# Side-chain requirements for a minibinder against a branched-chain amino acid permease protein

The target is a branched-chain amino acid transport system permease protein from Alphaproteobacteria, and the sequence studied may represent a single domain of it.

Target sequence: MVYKIDADADRQYIEEFRKMPIGAHSPGLQRVLTIMRLDRGGDQYILVCRKLFEEYVIGKMPPDRDDPIEIEDDMVFATREEAEWEMFCRRWREHTGESINRPFGDE

Starting minibinder, 75 residues: PTEEHKEEKRQLEEARDFWKSKNLKALGVSIEDHKALLRHRTTGKSYLYDLKTKELREISESEIYNYGFIPFPNQ

The predicted pose of the binder on its target:
């Protein structure tokens, strides 16, 4: 009864998200993203703004909410969209076991 | 970067000194709404700051969800 992301049935949503990581998403992609955000087994990734319009990083919510957000300093993104893509790819792999080997952008 | 982006960065940085003087911690920013989310360090109350008008007002947790705030790093 629990919905699971299926790498074959849901594959179309990879390109939808890649083309518009931020914005209005189809109901199917919304369902995928909802499951990704509610997964108890994965880390809670959040986007963090280090420098407005210049530097975005991925953070991890600590178990004790009084502690600072744990910042991944080895990856700094110039845009919000690039960071959202990285987080989506991580969650896709966590849910399906399949890696997305496609960078953000048109190449 | 655009001149608009440069102005928005300047407004944010100028506001940080004001917030510090009011014992307010900056929690995040909503680019689309030109708002900053703040928290008073002693009382824990949440405030909304308009980066353009410089208006400061208290807001509830339910109202916070109406905005897409991107958090700043903790210090």
């Amino acid at each position: 009864m629990v919905y699971k992301i299926d790498a074959d049935a849901d594959r179309q949503y990879i390109e939808e998200f890649r083309k518009m990581p931020i914005g209005a998403h189809s109901p199917g992609l919304q369902r995928v993203l909802t499951i990704m955000r509610l997964d108890r087994g994965g880390d809670q990734y959040i986007l963090v703004c280090r420098k407005l319009f210049e530097e975005y990083v991925i953070g991890k919510m600590p178990p004790d909410r009084d502690d600072p957000i744990e910042i991944e300093d080895d990856m700094v993104f110039a845009t919000r969209e690039e960071a959202e893509w990285e987080m989506f790819c991580r969650r896709w792999r966590e849910h399906t076991g399949e890696s997305i080997n496609r960078p953000f952008g048109d190449e | 970067p655009t001149e608009e982006h440069k102005e928005e960065k300047r407004q944010l940085e100028e506001a940080r000194d004001f917030w510090k003087s009011k014992n307010l911690k900056a929690l995040g920013v909503s680019i689309e709404d030109h708002k900053a989310l703040l928290r008073h360090r002693t009382t824990g109350k949440s405030y909304l700051y308009d980066l353009k008008t410089k208006e400061l007002r208290e807001i509830s947790e339910s109202e916070i969800y109406n905005y897409g705030f991107i958090p700043f790093p903790n210090q």

The site centres on a target strand containing L47, V48 and C49, followed by a loop that presents the hydrophobic side chains of L52 and F53. The charged E54 and R80 lie alongside. The binder meets this surface with its first helix, a loop bearing I31 and E32, and its C-terminal loop.

All structures and binding effects described here are computed, and none has been measured. Each mutant is made from, and compared with, the best design so far, called the reference.

## The first helix and the binder loops

The first mutant combines H5E and N74D. In the starting design, H5 on the first helix rests against target F53, and N74 in the C-terminal loop against target P68. The pair is predicted to destabilize the complex. No reliable bound arrangement emerges, so the new contacts are unknown, and this mutant alone cannot separate the effects of the two added carboxylates.

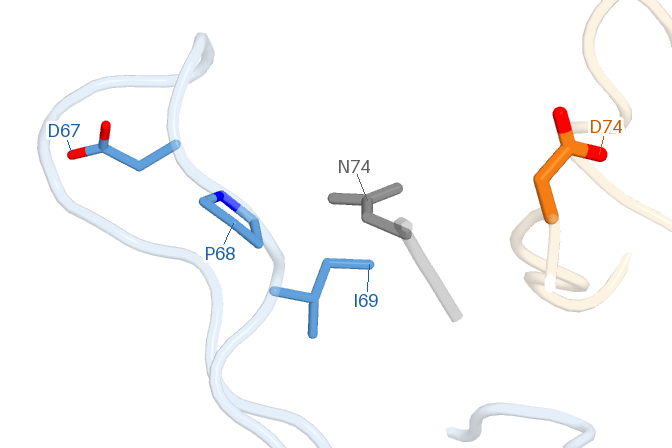
N74D overlaid on the reference pose near target D67, P68 and I69, with the old side chain gray, the new one orange and target residues blue. Here and below, any dashes link polar atoms that lie close in one sampled model; the discussion ignores those that don't recur across predictions.

L12S replaces a first-helix leucine that contacts target L52. The mutant's modelled binding underperforms the reference. Its placement on the target is uncertain, but a small, polar serine is probably a poor replacement in a contact between two leucines.

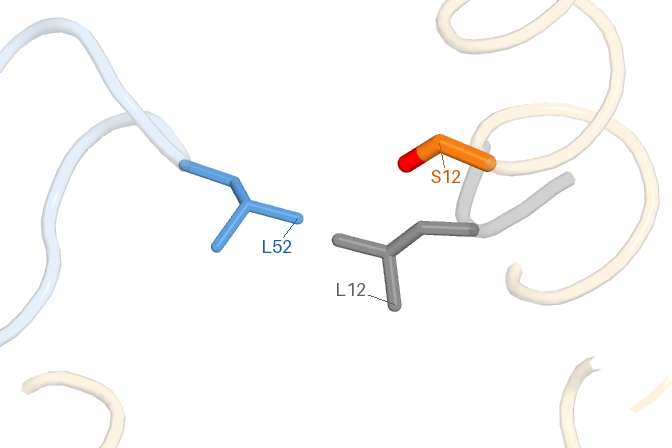
L12S overlaid on the reference pose beside target L52.

P71M alters the C-terminal loop where the proline's backbone hydrogen-bonds to that of target C49. Predicted binding is diminished, and the mutant has no well-defined pose. Methionine may give up the ring's conformational restraint without supplying enough packing in return.

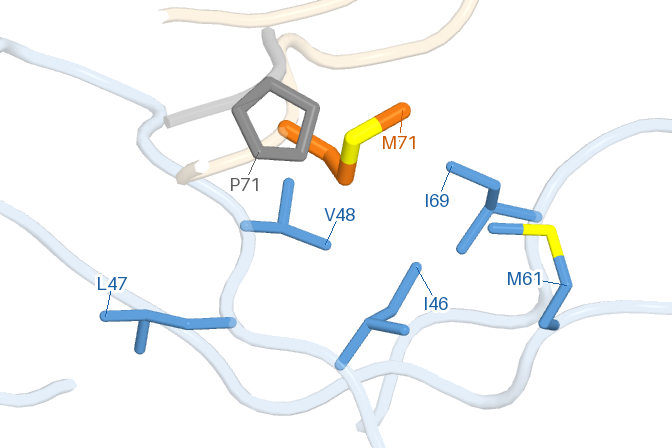
P71M with target I46, L47, V48, M61 and I69.

K9W and I70M come together. K9, on the first helix, forms a salt bridge with target E54, while loop residue I70 lies against target L47, V48, C49 and R80. These substitutions are computed to destabilize the complex, leaving its geometry unresolved. Loss of the charge pair or of isoleucine's branched shape could be responsible.

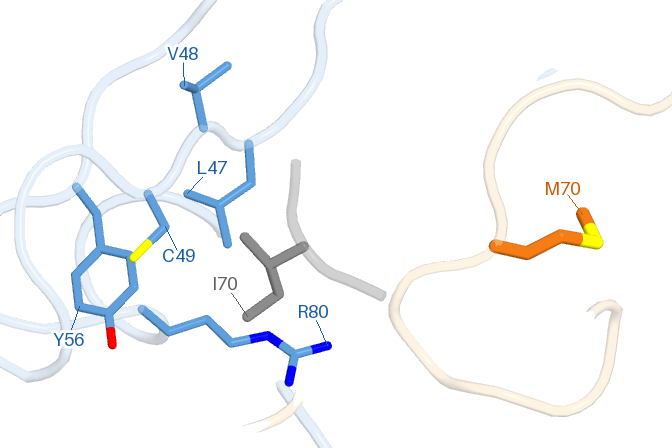
I70M overlaid on the reference pose among target L47, V48, C49, Y56 and R80.

The next mutant carries E8D, at a helix position touching target F53, and N74R, at the loop position touching target P68. Its predicted binding falls short of the reference, with no dependable pose. Aspartate is shorter than glutamate and less favorable in a helix, while arginine adds bulk and charge, so either change might contribute.

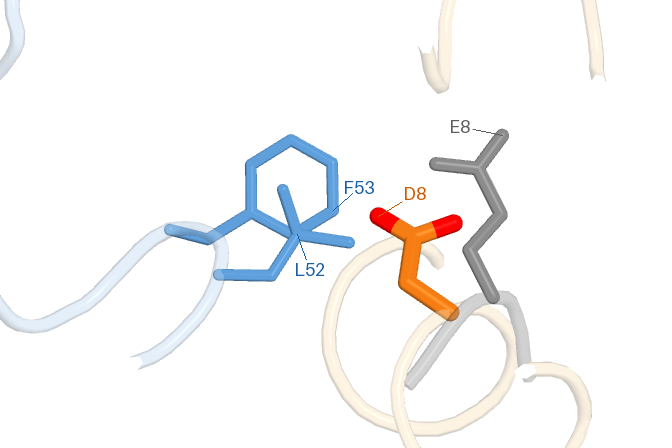
E8D overlaid on the reference pose near target L52 and F53.

K9M removes the lysine paired with target E54, and the accompanying I31Y replaces a loop isoleucine lying on target L52 and F53. Together they diminish modelled binding. The binder cannot be placed reliably, and crowding by the tyrosine and loss of the salt bridge both remain possible explanations.

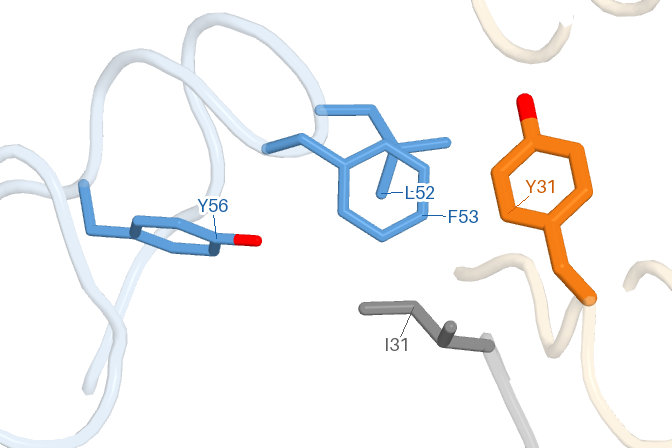
I31Y overlaid on the reference pose near target L52, F53 and Y56.

N74D is now examined alone, again replacing the asparagine next to target P68. It is predicted to destabilize the complex and yields no trustworthy pose, so it is unfavorable even without H5E. Because the two side chains are similar in size, charge is the likely cause, perhaps through repulsion from target D66 and D67.

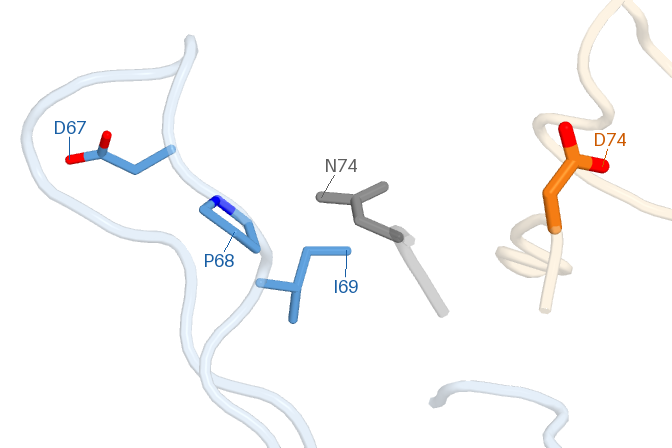
The single substitution N74D overlaid on the reference pose near target D67, P68 and I69.

K9L exchanges the helix's salt bridge to target E54 for a hydrophobic side chain. Computed binding parallels the reference, and the substitution is not retained. The binder adopts a different pose, with L9 against target I69, so the result does not show that leucine can replace lysine in the original arrangement.

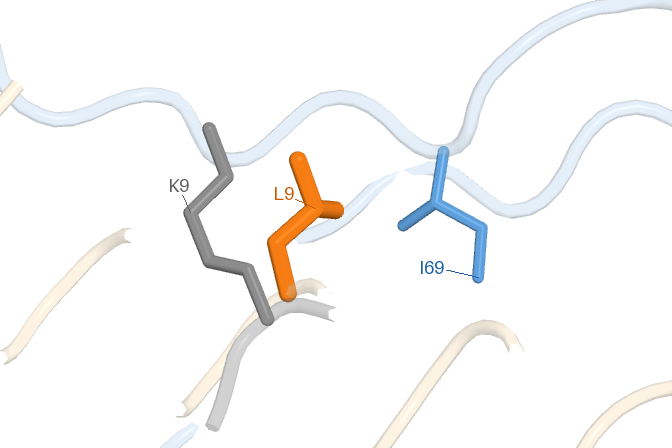
K9L beside target I69, with the earlier binder overlaid on the new pose.

E8R reverses the charge of the helix residue adjoining target F53. Binding is expected to be diminished, and no clear pose is obtained. As with E8D, a charged side chain of different length faces an aromatic ring, but there are no contacts from which to establish a cause.

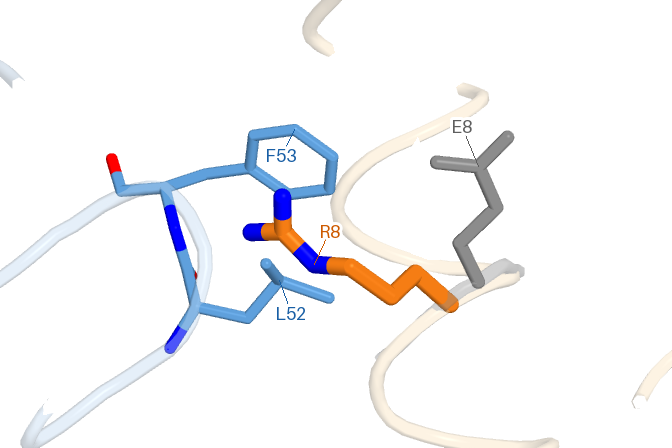
E8R overlaid on the reference pose near target L52 and F53.

## The target strand and the surroundings of target R80

With the starting design still the reference, P71Y replaces the proline whose backbone pairs with target C49. The substitution is predicted to stabilize the complex greatly, and this mutant becomes the reference. Y71 forms backbone hydrogen bonds with both L47 and C49 of the target and settles against I46 and M61.

Unlike proline, tyrosine has a backbone NH available for strand pairing. So does methionine, however, which suggests that the fit of the aromatic ring is important. The interface also adjusts elsewhere. Binder K9 gains contact with target L52 and F53, and binder R39 forms a salt bridge with target D66, while binder L12 and I31 ease away from target L52, and I70 from target V48.

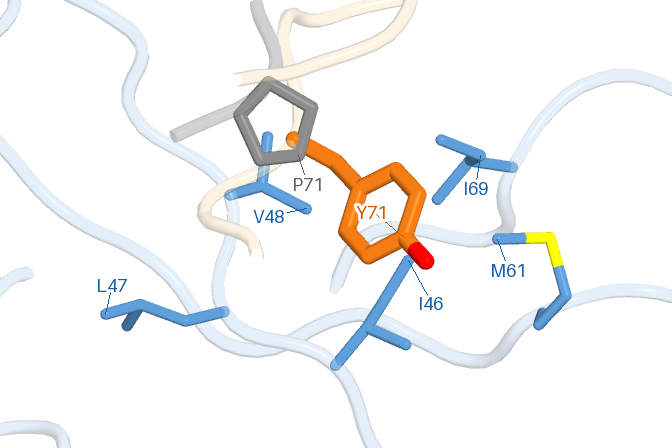
P71Y with target I46, L47, V48, M61 and I69.

On this background, I31N puts an amide in place of the loop isoleucine touching target F53. The mutant underperforms the reference in predicted binding. N31 only grazes target R80, the salt bridges from binder K9 and R39 disappear, and binder I70 loses a contact with target Y56. A polar group probably covers F53 poorly, loosening the wider interface.

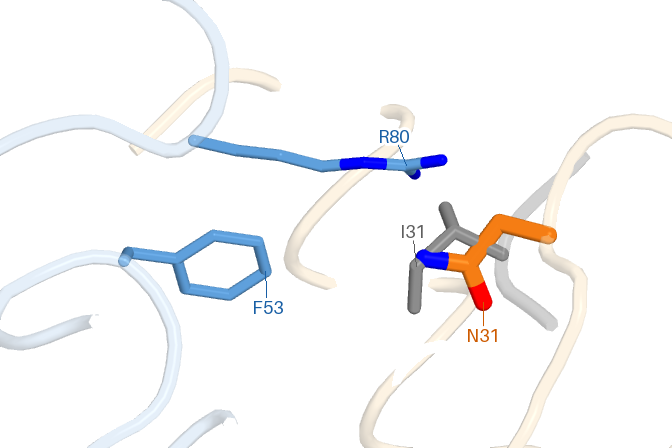
I31N with target F53 and R80.

G68N adds a side chain to a binder loop position that only brushes target R37 and R80. Modelled binding is enhanced, and G68N joins P71Y in the reference. N68 hydrogen-bonds to target E84, which plausibly anchors the loop to that target helix in a way glycine cannot.

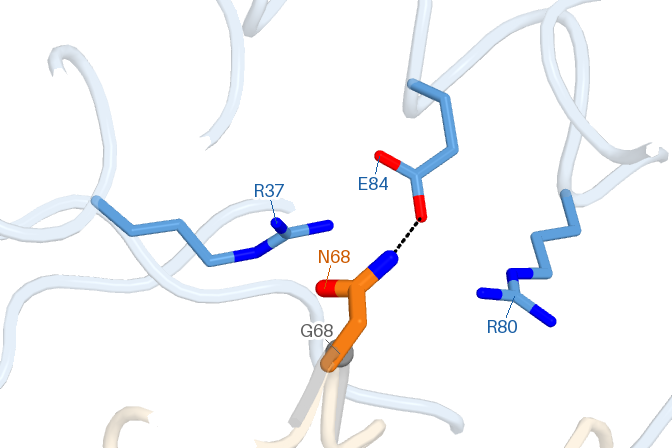
G68N with target R37, R80 and E84.

E32D shortens the loop residue that forms a salt bridge with target R80. It is computed to destabilize the complex. D32 keeps the bridge, so the contacts do not explain the difference, although glutamate's extra methylene may allow a more relaxed geometry.

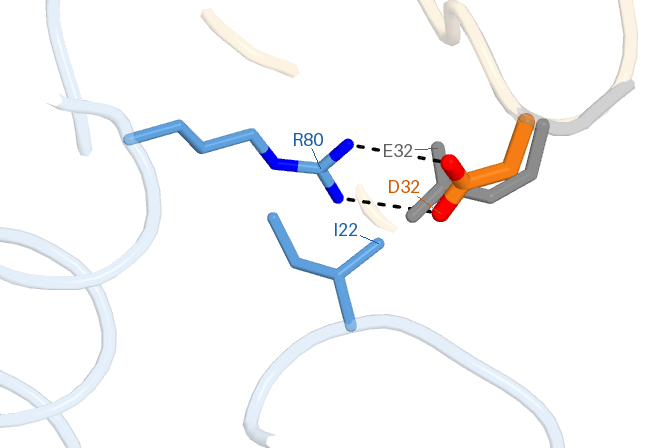
E32D with target I22 and R80.

## The target loop at L52 and F53

E8I and I31P are introduced together, where helix residue E8 touches target F53 and loop residue I31, in the current reference, touches both L52 and F53. Predicted binding outperforms the reference, and both substitutions are carried forward. I8 and P31 each lie against F53. Binder V29 and I70 gain contact with target L52, and N68 adds a backbone hydrogen bond to target R80. Isoleucine may suit the aromatic surface better than glutamate, and proline may stiffen the loop while remaining nonpolar, but neither can be credited separately.

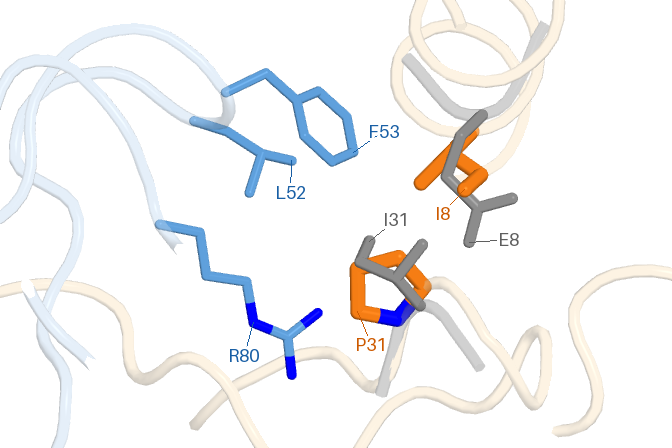
E8I and I31P with target L52, F53 and R80.

K9I is paired with F72M. K9 now lies across target L52 and F53 while bridging to E54, and F72, in the C-terminal loop, covers target C49. Computed binding is sharply diminished. I9 retains only F53, and M72 contacts L52 instead of C49. Binder V29 and I70 also lose L52, and N74 loses target P68. The missing salt bridge and the missing aromatic ring could each contribute to this broad disruption.

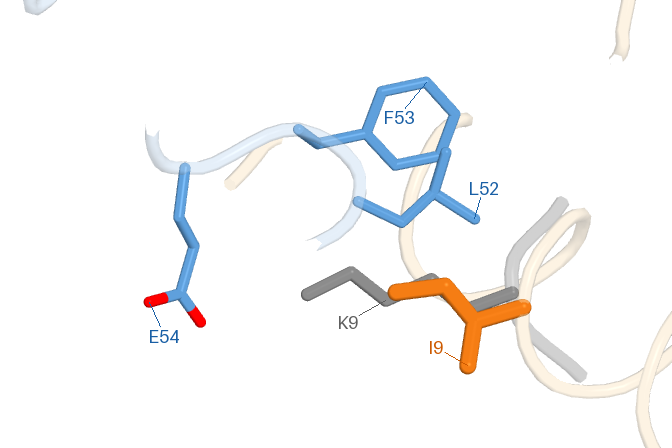
K9I with target L52, F53 and E54.

L12V shortens a helix residue that now makes only glancing contact with target L52. It is predicted to destabilize the complex. V12 has no persistent partner on the target. Binder F72 shifts from target C49 to L52 and I70 loses L52, although binder Y65 and P73 gain contacts with target R37 and R50, respectively. Together with L12S, this suggests that leucine's length or helical preference supports the neighbouring packing.

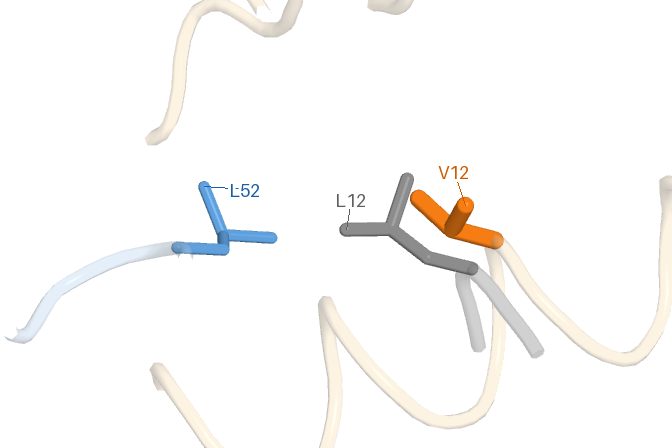
L12V with target L52.

## The interface as a whole

The best design carries E8I, I31P, G68N and P71Y. Its predicted binding is far better than that of the starting design, and its interface is modelled with confidence.

Final sequence: PTEEHKEIKRQLEEARDFWKSKNLKALGVSPEDHKALLRHRTTGKSYLYDLKTKELREISESEIYNYNFIYFPNQ

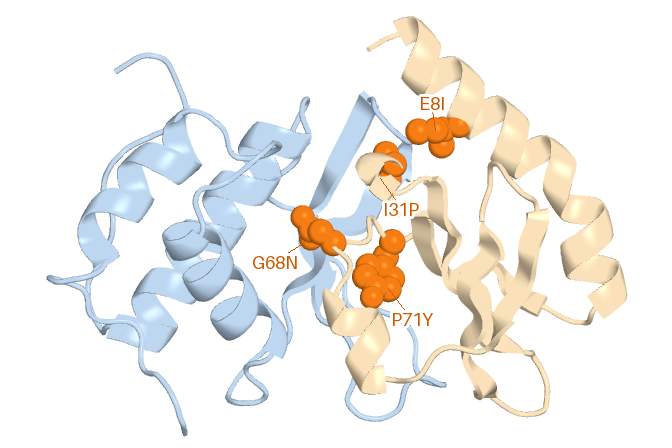
The final complex, with the target pale blue, the binder pale orange and the side chains that differ from the start as orange spheres.

The predictions favor a binder whose C-terminal loop pairs with the target strand and covers it with large hydrophobic side chains. Tyrosine at position 71 has the clearest support, combining backbone bonds to target L47 and C49 with packing against I46 and M61. I70 and F72 flank it, though each is varied only alongside another substitution.

Around target L52 and F53, the favored surface is largely nonpolar, comprising the I8 and P31 pair, V29 and a supporting L12, with H5 alongside. K9 suits the boundary, offering its aliphatic stem to that patch and its charge to target E54. At the polar margins, the models prefer glutamate at 32 for target R80, asparagine at 68 for target E84, and neutral asparagine at 74 beside target P68. Binder R39 and E61 pair with target D66 and R65, but are not themselves varied.

The predictions disfavor smaller residues at 12 or 32, arginine at 8, asparagine at 31, methionine at 71 and aspartate at 74, and they weigh most heavily against the combination of K9I and F72M.